Designing a nanobody against a Cyclobacterium RelE/ParE family toxin

This site sets acidic side chains close to aromatic and aliphatic ones, on a surface built from strands, helices and loops. A binder has to cover the nonpolar groups without burying a carboxylate or backbone carbonyl that has no partner. The target is a type II toxin-antitoxin system toxin of the RelE/ParE family from Cyclobacterium, or possibly one domain of it. All structures and outcomes here come from computation, and no affinity is measured.

Target sequence: MSYKVIPTPNFKKLAKKLAKKYPSLKTDLQYLIETLVENPASGTPLGHNLYKIRMKISSKNRGKSGGARVITFLVTDDQEVYLLHIYDKSQLENLTKDQLVDLLKNAGL

Starting nanobody: QVQLVESGGGLVQAEGSLRLSCLVSGDVSGLPRMGWYRQAPGKQREFVARINPYGDTSYADSVRGRFTISKDNSKKTLYLQMGSLQPEDTAVYYCRLRTRDTYWGQGTQVTVSS

This is the structural model for those sequences.
Amino acid sequence: MSYKVIPTPNFKKLAKKLAKKYPSLKTDLQYLIETLVENPASGTPLGHNLYKIRMKISSKNRGKSGGARVITFLVTDDQEVYLLHIYDKSQLENLTKDQLVDLLKNAGL
Amino acid sequence: QVQLVESGGGLVQAEGSLRLSCLVSGDVSGLPRMGWYRQAPGKQREFVARINPYGDTSYADSVRGRFTISKDNSKKTLYLQMGSLQPEDTAVYYCRLRTRDTYWGQGTQVTVSS
Repeated sequence: MSYKVIPTPNFKKLAKKLAKKYPSLKTDLQYLIETLVENPASGTPLGHNLYKIRMKISSKNRGKSGGARVITFLVTDDQEVYLLHIYDKSQLENLTKDQLVDLLKNAGL
Repeated sequence: QVQLVESGGGLVQAEGSLRLSCLVSGDVSGLPRMGWYRQAPGKQREFVARINPYGDTSYADSVRGRFTISKDNSKKTLYLQMGSLQPEDTAVYYCRLRTRDTYWGQGTQVTVSS
């Protein structure tokens, strides 16, 4: 079952910022999007139909930990996956539950 | 509490046009994910069109090119412009608001005569 993957305005802003730092980010993100179209519940469930997905940043130095993390929101009855948030693993470890609720509210979801 | 009130239905001849409205009232900020569904007698309710908070739209194949979903955030109103109507479009049309919860209106009848 193919899902529509929809970046939120906040996600687009953050992804544009990260793409300036990591030239490969657009390509890496396209790969993630293709995966989500066919497997929308990928990653670690966070509750409230939110998921955290690990994403490799191909242009990132291997000596730095991790790649990026992407927070998604799954709407199964509409076959949609929203991209809510993206961050560099080296800059931020985990979002709190309150921060996750705020992401949904700020996205109008 | 969120309430949805549809209007604009009626009887129209084939190839005619109608504009449906759905007024949203209650404790909701902006217009979240919203859509139109329809149910003909003896059939299951089916998707017609959807619009999200960012203006992205989706349409059922059977209405693509003939119907246009839109919204007016300041009036808290969802619209469905229906053109080139055919008898097969005859149904009760329902407004849906989908957040964590799903809210439905009571529906408005659209009847397309030959």

Numbering runs sequentially along each chain and follows no antibody scheme. In the starting model, the binder's Arg33, Arg50, Arg96 and Arg98 form salt bridges with an acidic patch made of the target's Asp77, Asp78 and Glu80. The binder's Tyr54 lies against the target's Pro9 and its surroundings, while binder Thr57 and Ser58 hydrogen-bond to target Lys4. Every change is made in the binder, on the best design so far, called the parent.

Trial 1. Y54N+D56N+R96Y+T102E. In CDR2, Tyr54 packs on the target's Thr8, Pro9, Tyr82 and Ala107 and hydrogen-bonds to the Ala107 backbone, while Asp56 grazes target Ile6. In CDR3, Arg96 pairs with target Asp77 and Asp78, and Thr102 has no steady partner. Predicted affinity falls sharply, and no reliable pose emerges. Losing the ring and making the binder less positive could both hurt, but their effects cannot be separated.

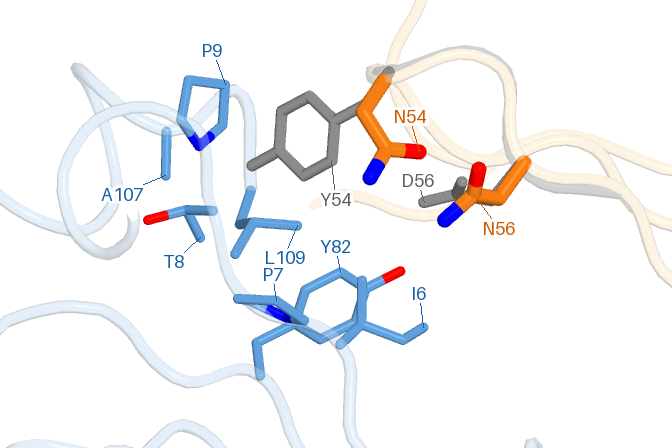
Y54N and D56N, laid onto the parent's pose near target Ile6, Pro9, Tyr82 and Ala107, with old side chains gray, new ones orange and target residues blue. These views use one predicted model apiece and draw its polar contacts as dashes; the text goes by what most predictions agree on, which may be fewer bonds.

Trial 2. S58H+R100Q. Ser58 in CDR2 hydrogen-bonds to the target's Lys4, and Arg100 in CDR3 only brushes target His48. The modelled interface improves, and this design becomes the parent. Gln100 packs on target His48 and Phe73 and hydrogen-bonds to the His48 backbone. His58 finds no steady partner, and the binder gives up the Arg50 salt bridge to Asp78 and the Thr57 backbone bond to Lys4. The new contacts suggest that a shorter, neutral amide fits well at position 100, although neither change is tested alone.

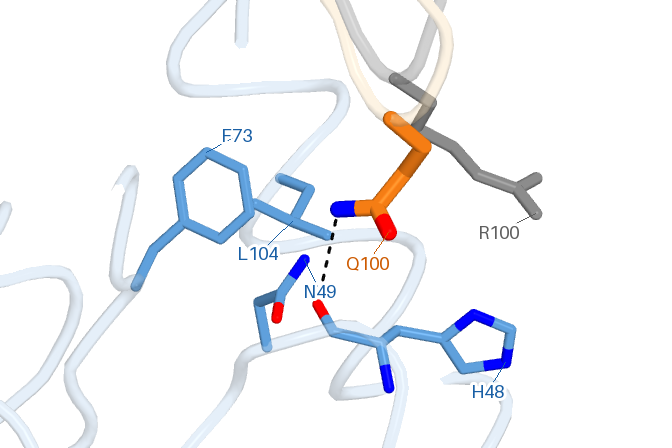
R100Q beside target His48, Asn49, Phe73 and Leu104.

Trial 3. P32V+R33F+P53R+Y54H. In CDR1, Pro32 skims the target's Gly108, and Arg33 pairs with target Asp78 while packing on Val75, Tyr82 and Leu109. Pro53 rests on target Leu109, and Tyr54 covers the patch around target Pro9. The variant ranks far worse and cannot be placed with confidence. Phenylalanine cannot replace arginine's salt bridge, and removing the prolines may loosen both loops, but no single cause stands out.

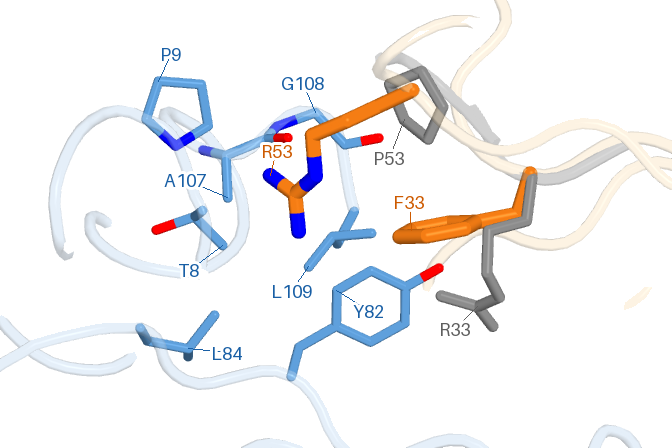
R33F and P53R, laid onto the parent's pose near target Tyr82, Ala107, Gly108 and Leu109.

Trial 4. R50S+T99F. Arg50 in CDR2 pairs with the target's Glu80, packs on Asp78 and hydrogen-bonds to its backbone. Thr99 in CDR3 just reaches target Leu109. The pair is predicted to diminish binding greatly, leaving no dependable pose. Either the lost charge or the added bulk could be responsible.

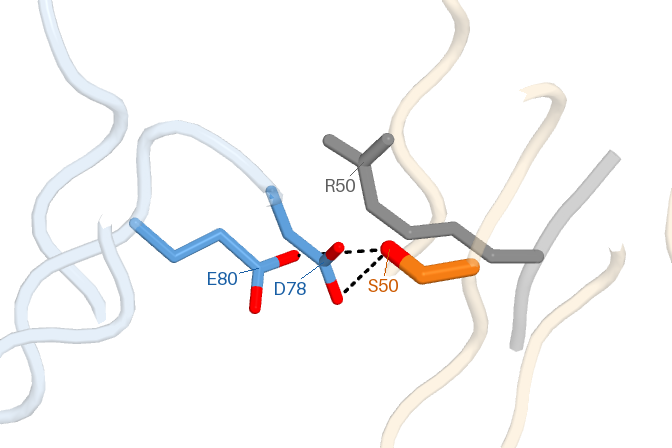
R50S near target Asp78 and Glu80.

Trial 5. T99F. This time only Thr99, with its glancing contact to the target's Leu109, is replaced. The modelled interface deteriorates badly. Phe99 packs on target Gly108 and Leu109, but binder Pro53 leaves Leu109 and binder Gln100 loses its hold on His48. In this parent, the ring seems to find room only by displacing other contacts.

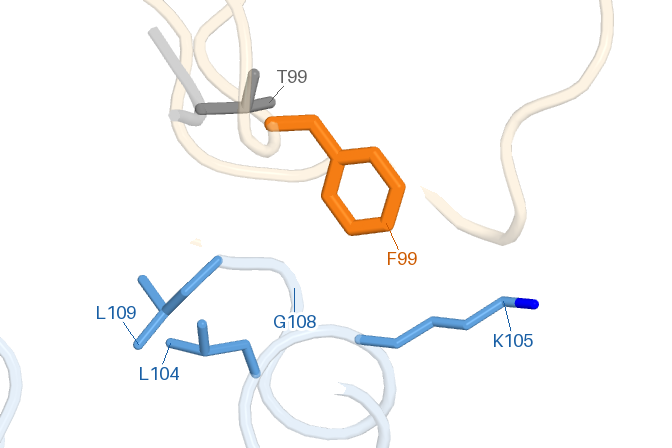
T99F among target Leu104, Lys105, Gly108 and Leu109.

Trial 6. R50S. The other change from trial 4 is made alone, removing the arginine that spans the target's Asp78 and Glu80. Predicted affinity drops steeply, and the pose becomes uncertain. Serine is short and uncharged, so this parent probably depends on the arginine's reach into the acidic patch.

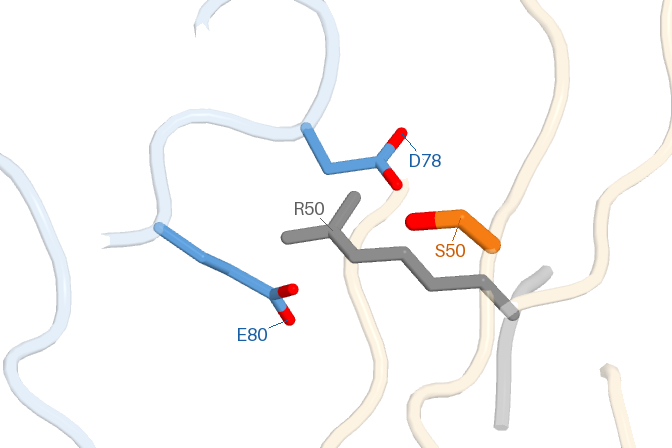
R50S with target Asp78 and Glu80.

Trial 7. P32Q+T99W. Pro32 and Thr99 make light contact with the target's Gly108 and Leu109, respectively. The design ranks much worse, with no trustworthy model of the complex. Tryptophan may be hard to accommodate here, as phenylalanine is in this parent, and the lost proline could add to the cost.

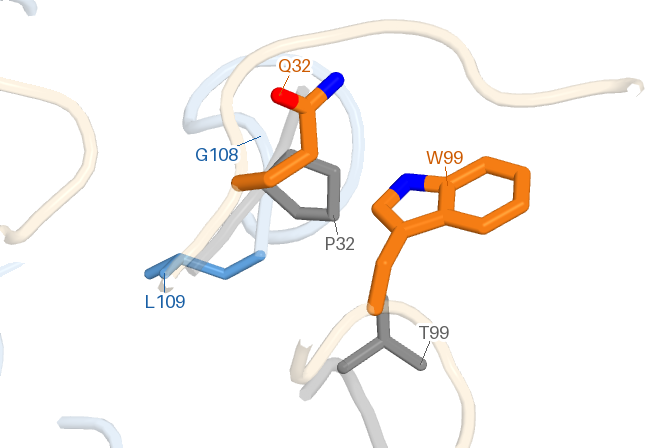
T99W and P32Q beside target Gly108 and Leu109.

Trial 8. P53R+T57R. Pro53 packs on the target's Leu109, and Thr57 lies just within reach of target Lys4. The changes are predicted to diminish binding severely, and no pose is convincing. One arginine would face a nonpolar segment and the other a lysine, so neither is likely to benefit from the acidic patch.

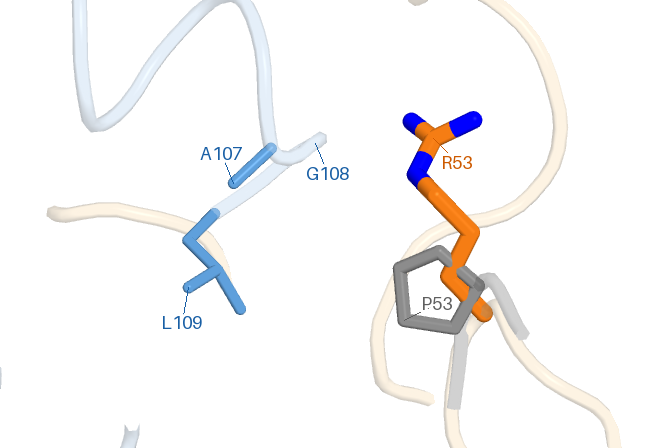
P53R near target Ala107, Gly108 and Leu109.

Trial 9. R50Y+Q100Y. Arg50 engages the target's Asp78 and Glu80, while Gln100 packs on target His48 and Phe73 and bonds to the His48 backbone. Predicted affinity falls a long way, without a reliable pose. Tyrosine can donate a hydrogen bond, but it lacks arginine's charge and glutamine's flexibility, and either loss might matter.

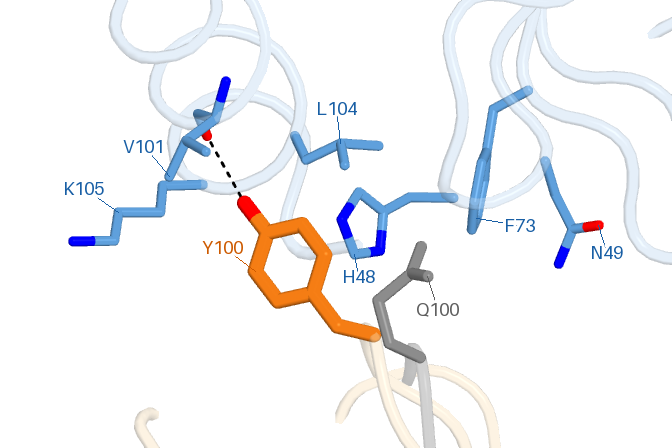
Q100Y near target His48, Phe73, Leu104 and Lys105.

Trial 10. P32S. Pro32 in CDR1 has only a faint contact with the target's Gly108. The variant ranks worse, though less drastically than the earlier losses. Ser32 gains a hydrogen bond to the Gly108 backbone, but binder Gln100 comes away from target His48. Proline may help by holding the loop's shape, which the new bond does not appear to make up for.

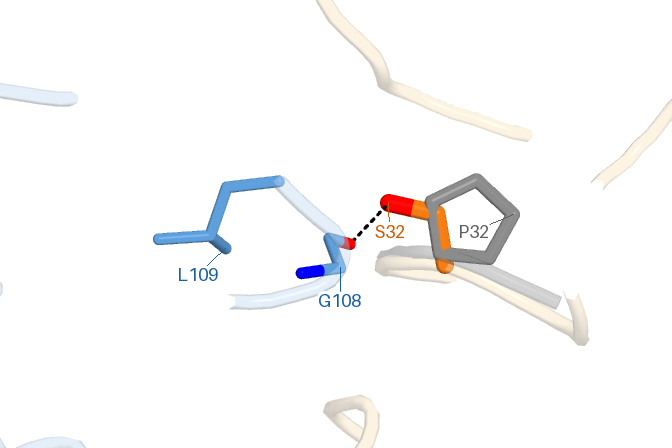
P32S next to target Gly108 and Leu109.

Trial 11. V28I. Val28 in CDR1 makes no lasting contact with the target. The modelled interface deteriorates markedly. Ile28 makes none either. Binder Tyr54 picks up target Ile6, while binder Arg96 loses its salt bridge to Asp77 and Gln100 leaves His48. The contacts do not explain how one extra methylene group has such distant effects.

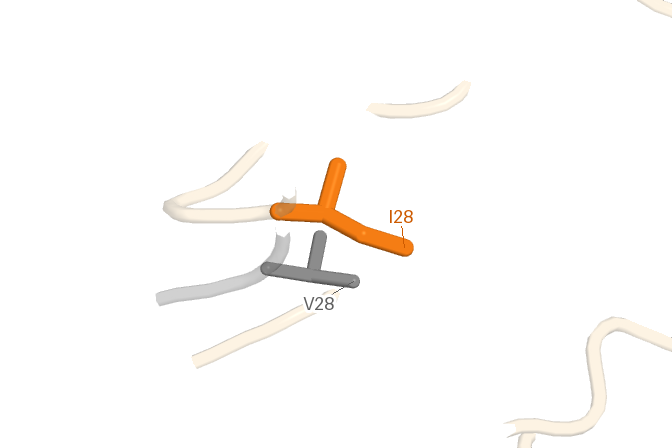
V28I, with no target residue close enough to be drawn.

Trial 12. R50Y+Y54L. Arg50 binds the target's Asp78 and Glu80 in the model, and Tyr54 covers target Thr8, Pro9, Tyr82 and Ala107. The result ranks far worse, and its placement is unresolved. Leucine keeps nonpolar bulk but has neither a flat ring nor a hydroxyl. The simultaneous loss of Arg50 could also account for the outcome.

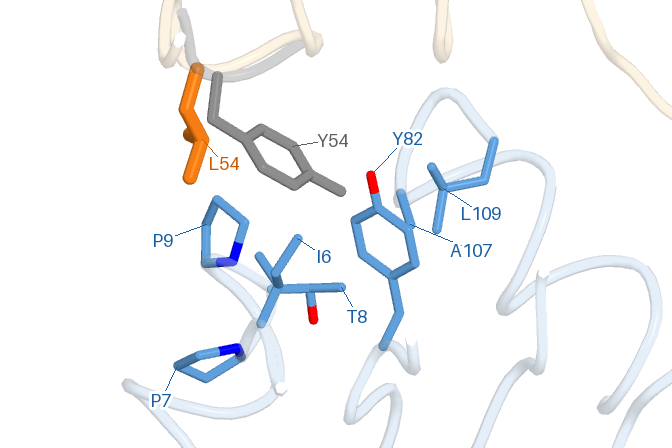
Y54L, laid onto the parent's pose near target Thr8, Pro9, Tyr82 and Ala107.

Trial 13. P32A+R50Y+N52S+P53K. Pro32 and Pro53 meet the target's Gly108 and Leu109, Arg50 sits at the acidic patch, and Asn52 hydrogen-bonds to target Tyr82. Predicted affinity falls heavily, and no firm pose is found. Much of CDR2 changes at once, so this says little about any one position.

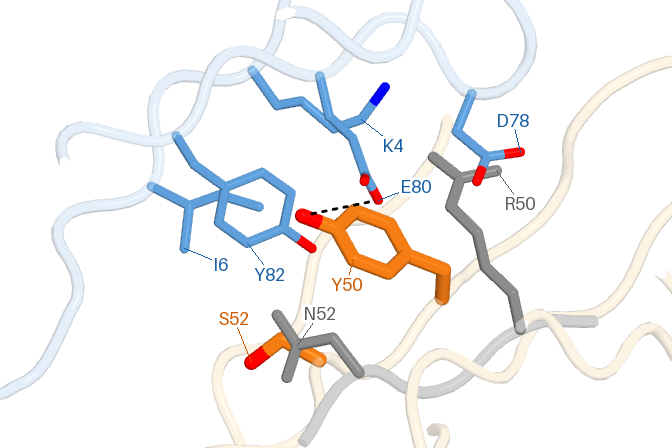
R50Y and N52S near target Asp78, Glu80 and Tyr82.

Trial 14. R98G. Arg98 in CDR3 forms a salt bridge with the target's Asp77. The change is predicted to diminish binding substantially. Gly98 has no steady contact, and the interface shifts. Binder Pro32 packs on target Gly108, Arg33 makes a backbone-to-backbone hydrogen bond with it, and Tyr54 reaches target Ile6. Meanwhile, binder Arg33 loses Val75, Pro53 loses Leu109 and Arg96 loses Asp78. The gains apparently do not cover the lost salt bridges and packing.

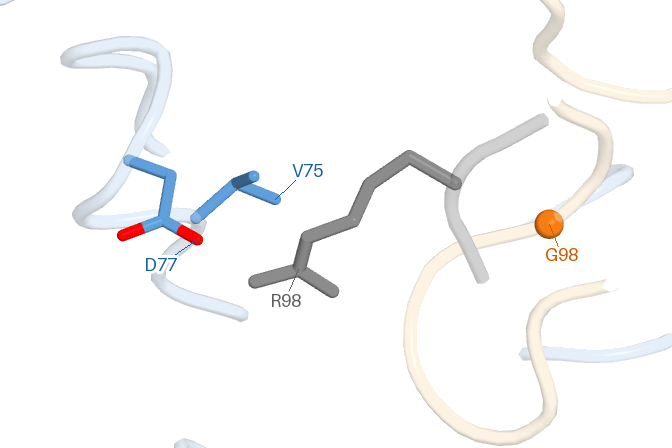
R98G beside target Val75 and Asp77.

Trial 15. G30S+R50S+R98G+T99F. Gly30 in CDR1 has no steady partner, Arg50 and Arg98 pair with the target's Glu80 and Asp77, and Thr99 grazes target Leu109. Predicted affinity rises, and all these changes pass into the new parent. Phe99 now packs on target Phe73, Val75 and Leu109 and forms a backbone-to-backbone hydrogen bond with Leu109. Ser50 hydrogen-bonds to target Glu80, and the binder's framework Tyr37 to Asp78. Gly98 lightly touches Leu109, and Ser30 stays out of contact. Binder Pro32 and Arg33 engage target Gly108, while Arg33 stops packing on Val75 and Tyr82 and Pro53 leaves Leu109. R50S, R98G and T99F each rank far worse alone, so their effects depend on context. Plausibly, glycine lets CDR3 seat the ring on the nonpolar patch, and serine makes room for the framework to approach. G30S is never isolated, so its share is unknown.

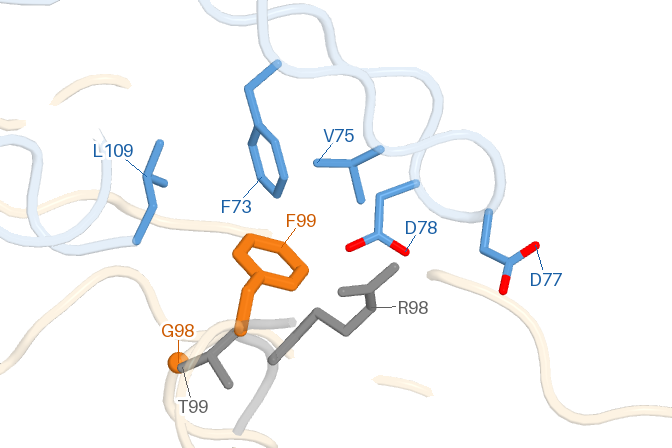
T99F and R98G with target Phe73, Val75, Asp77 and Leu109.

Trial 16. S50T+Y54A+G98N+F99W. Ser50 bonds to the target's Glu80, and Tyr54 holds target Thr8, Pro9 and Ala107. Gly98 brushes target Leu109, while Phe99 packs on Phe73, Val75 and Leu109 and bonds to the Leu109 backbone. The modelled interface deteriorates severely, with no credible pose. Alanine would uncover the Pro9 patch and larger residues could crowd CDR3, but the causes remain mixed.

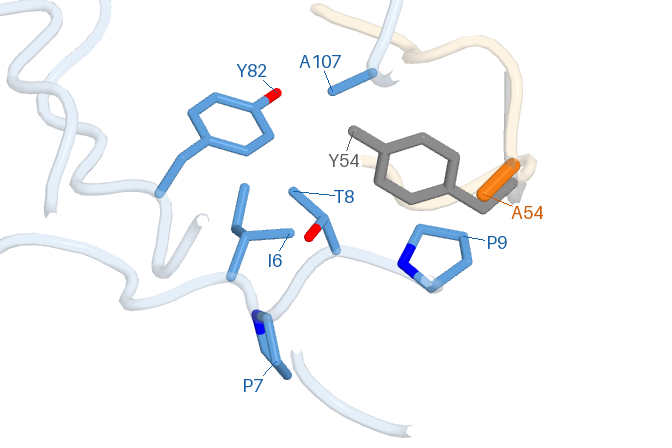
Y54A near target Thr8, Pro9, Tyr82 and Ala107.

Trial 17. T57I+H58D. In this parent, the Thr57 backbone hydrogen-bonds to the target's Lys4. His58 now packs on target Lys4, Gln79 and Glu80 and hydrogen-bonds to Glu80 and the Asp78 backbone. The pair ranks far worse and yields no settled pose. Repulsion between the new aspartate and the target's acids is a likely cause, though Ile57 may contribute.

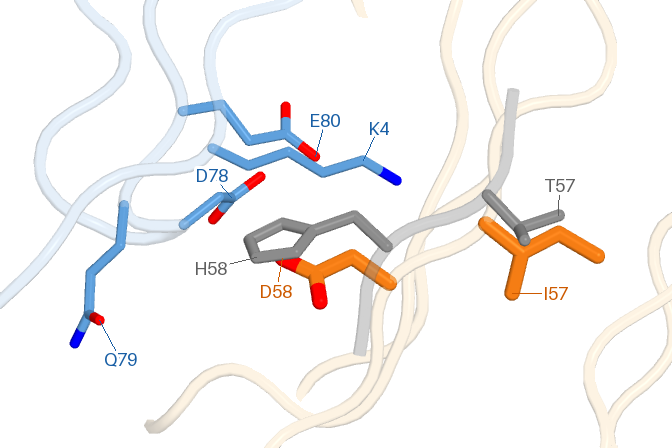
H58D and T57I near target Lys4, Asp78, Gln79 and Glu80.

Trial 18. P53I+Q100I. Pro53 skims the target's Ala107 and Gly108. Gln100 now packs on target Leu104 and Leu109, with a backbone-to-backbone bond to the latter. Predicted affinity falls sharply. Ile100 keeps those contacts, Ile53 packs on Ala107 and Gly108, and binder Asn52 gains a hydrogen bond to target Tyr82. However, binder Tyr54 loses both its packing and its hydrogen bond at Ala107, and Asp56 leaves Ile6. Ile53 may be pushing its neighbor out of place, although it is not tested alone.

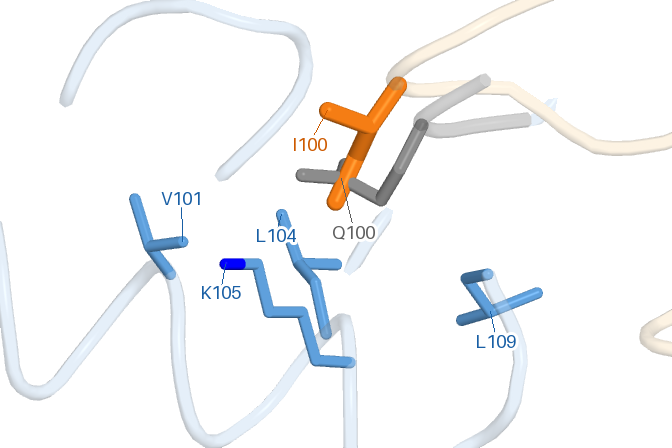
Q100I beside target Val101, Leu104, Lys105 and Leu109.

Trial 19. N52V. Asn52 in CDR2 only grazes the target's Ile6 and Tyr82. The change is predicted to boost binding and is kept. Val52 packs on Tyr82, and binder Arg33 gains a hydrogen bond to the same residue. A compact nonpolar side chain probably suits the ring better than an amide with no steady hydrogen bond.

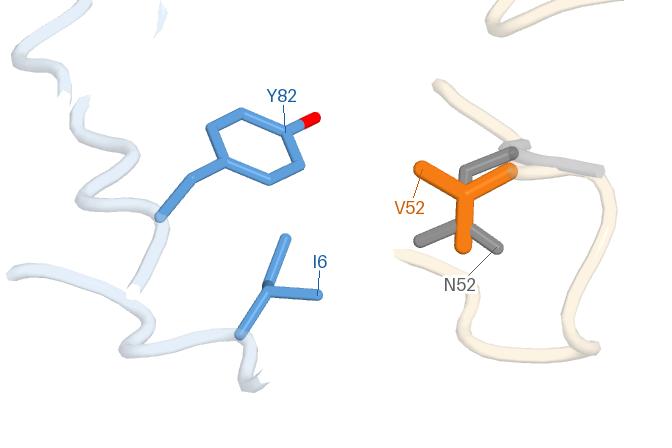
N52V next to target Ile6 and Tyr82.

The design from trial 19 is the best overall. It carries G30S+R50S+N52V+S58H+R98G+T99F+R100Q, ranks far better than the start and has a confidently predicted interface.

Final nanobody: QVQLVESGGGLVQAEGSLRLSCLVSGDVSSLPRMGWYRQAPGKQREFVASIVPYGDTHYADSVRGRFTISKDNSKKTLYLQMGSLQPEDTAVYYCRLGFQDTYWGQGTQVTVSS

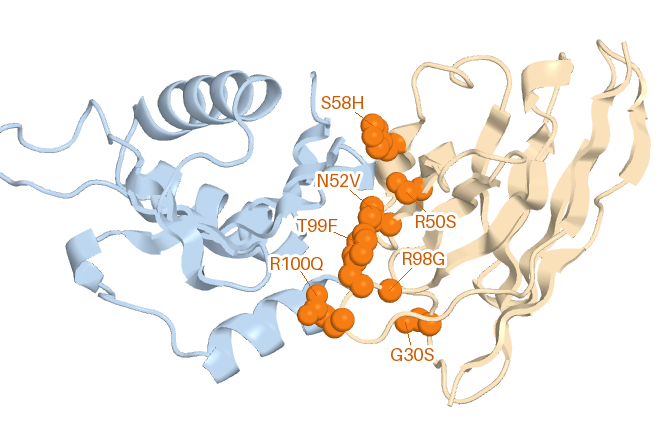
The whole final complex, with the target pale blue, the binder pale orange and side chains that differ from the start as orange spheres.

The predictions favor a binder that covers the target's nonpolar surface and bonds to its exposed backbone. Phenylalanine at binder position 99 fills the patch of target Phe73, Val75 and Leu109, but is favored only in the combination that includes Gly98, Ser50 and Ser30. Gln100 packs on target Leu104 and Leu109, and the backbones of binder residues 33, 99 and 100 bond to target Gly108 and Leu109. A small nonpolar residue at binder position 52 suits target Tyr82. Binder Tyr54 covers Thr8, Pro9 and Ala107, and every variant lacking it ranks far worse, though always with other changes present.

At the acidic patch, the predictions favor well-placed donors over sheer positive charge. Binder Arg33 pairs with target Asp78 and Glu80, supported by hydrogen bonds from Tyr37, Ser50 and His58 and by framework Phe47 packing on Asp78. Binder Asp56 and Thr57 hold the edge at target Ile6 and Lys4.

The models argue against removing Arg50 or Arg98 in isolation, and against replacing Pro32 or Val28 merely because they touch little. With less certainty, since these changes are only tried in combination, they also disfavor replacing Pro53, putting tryptophan at position 99 or tyrosine at 50, and placing an acid at 58.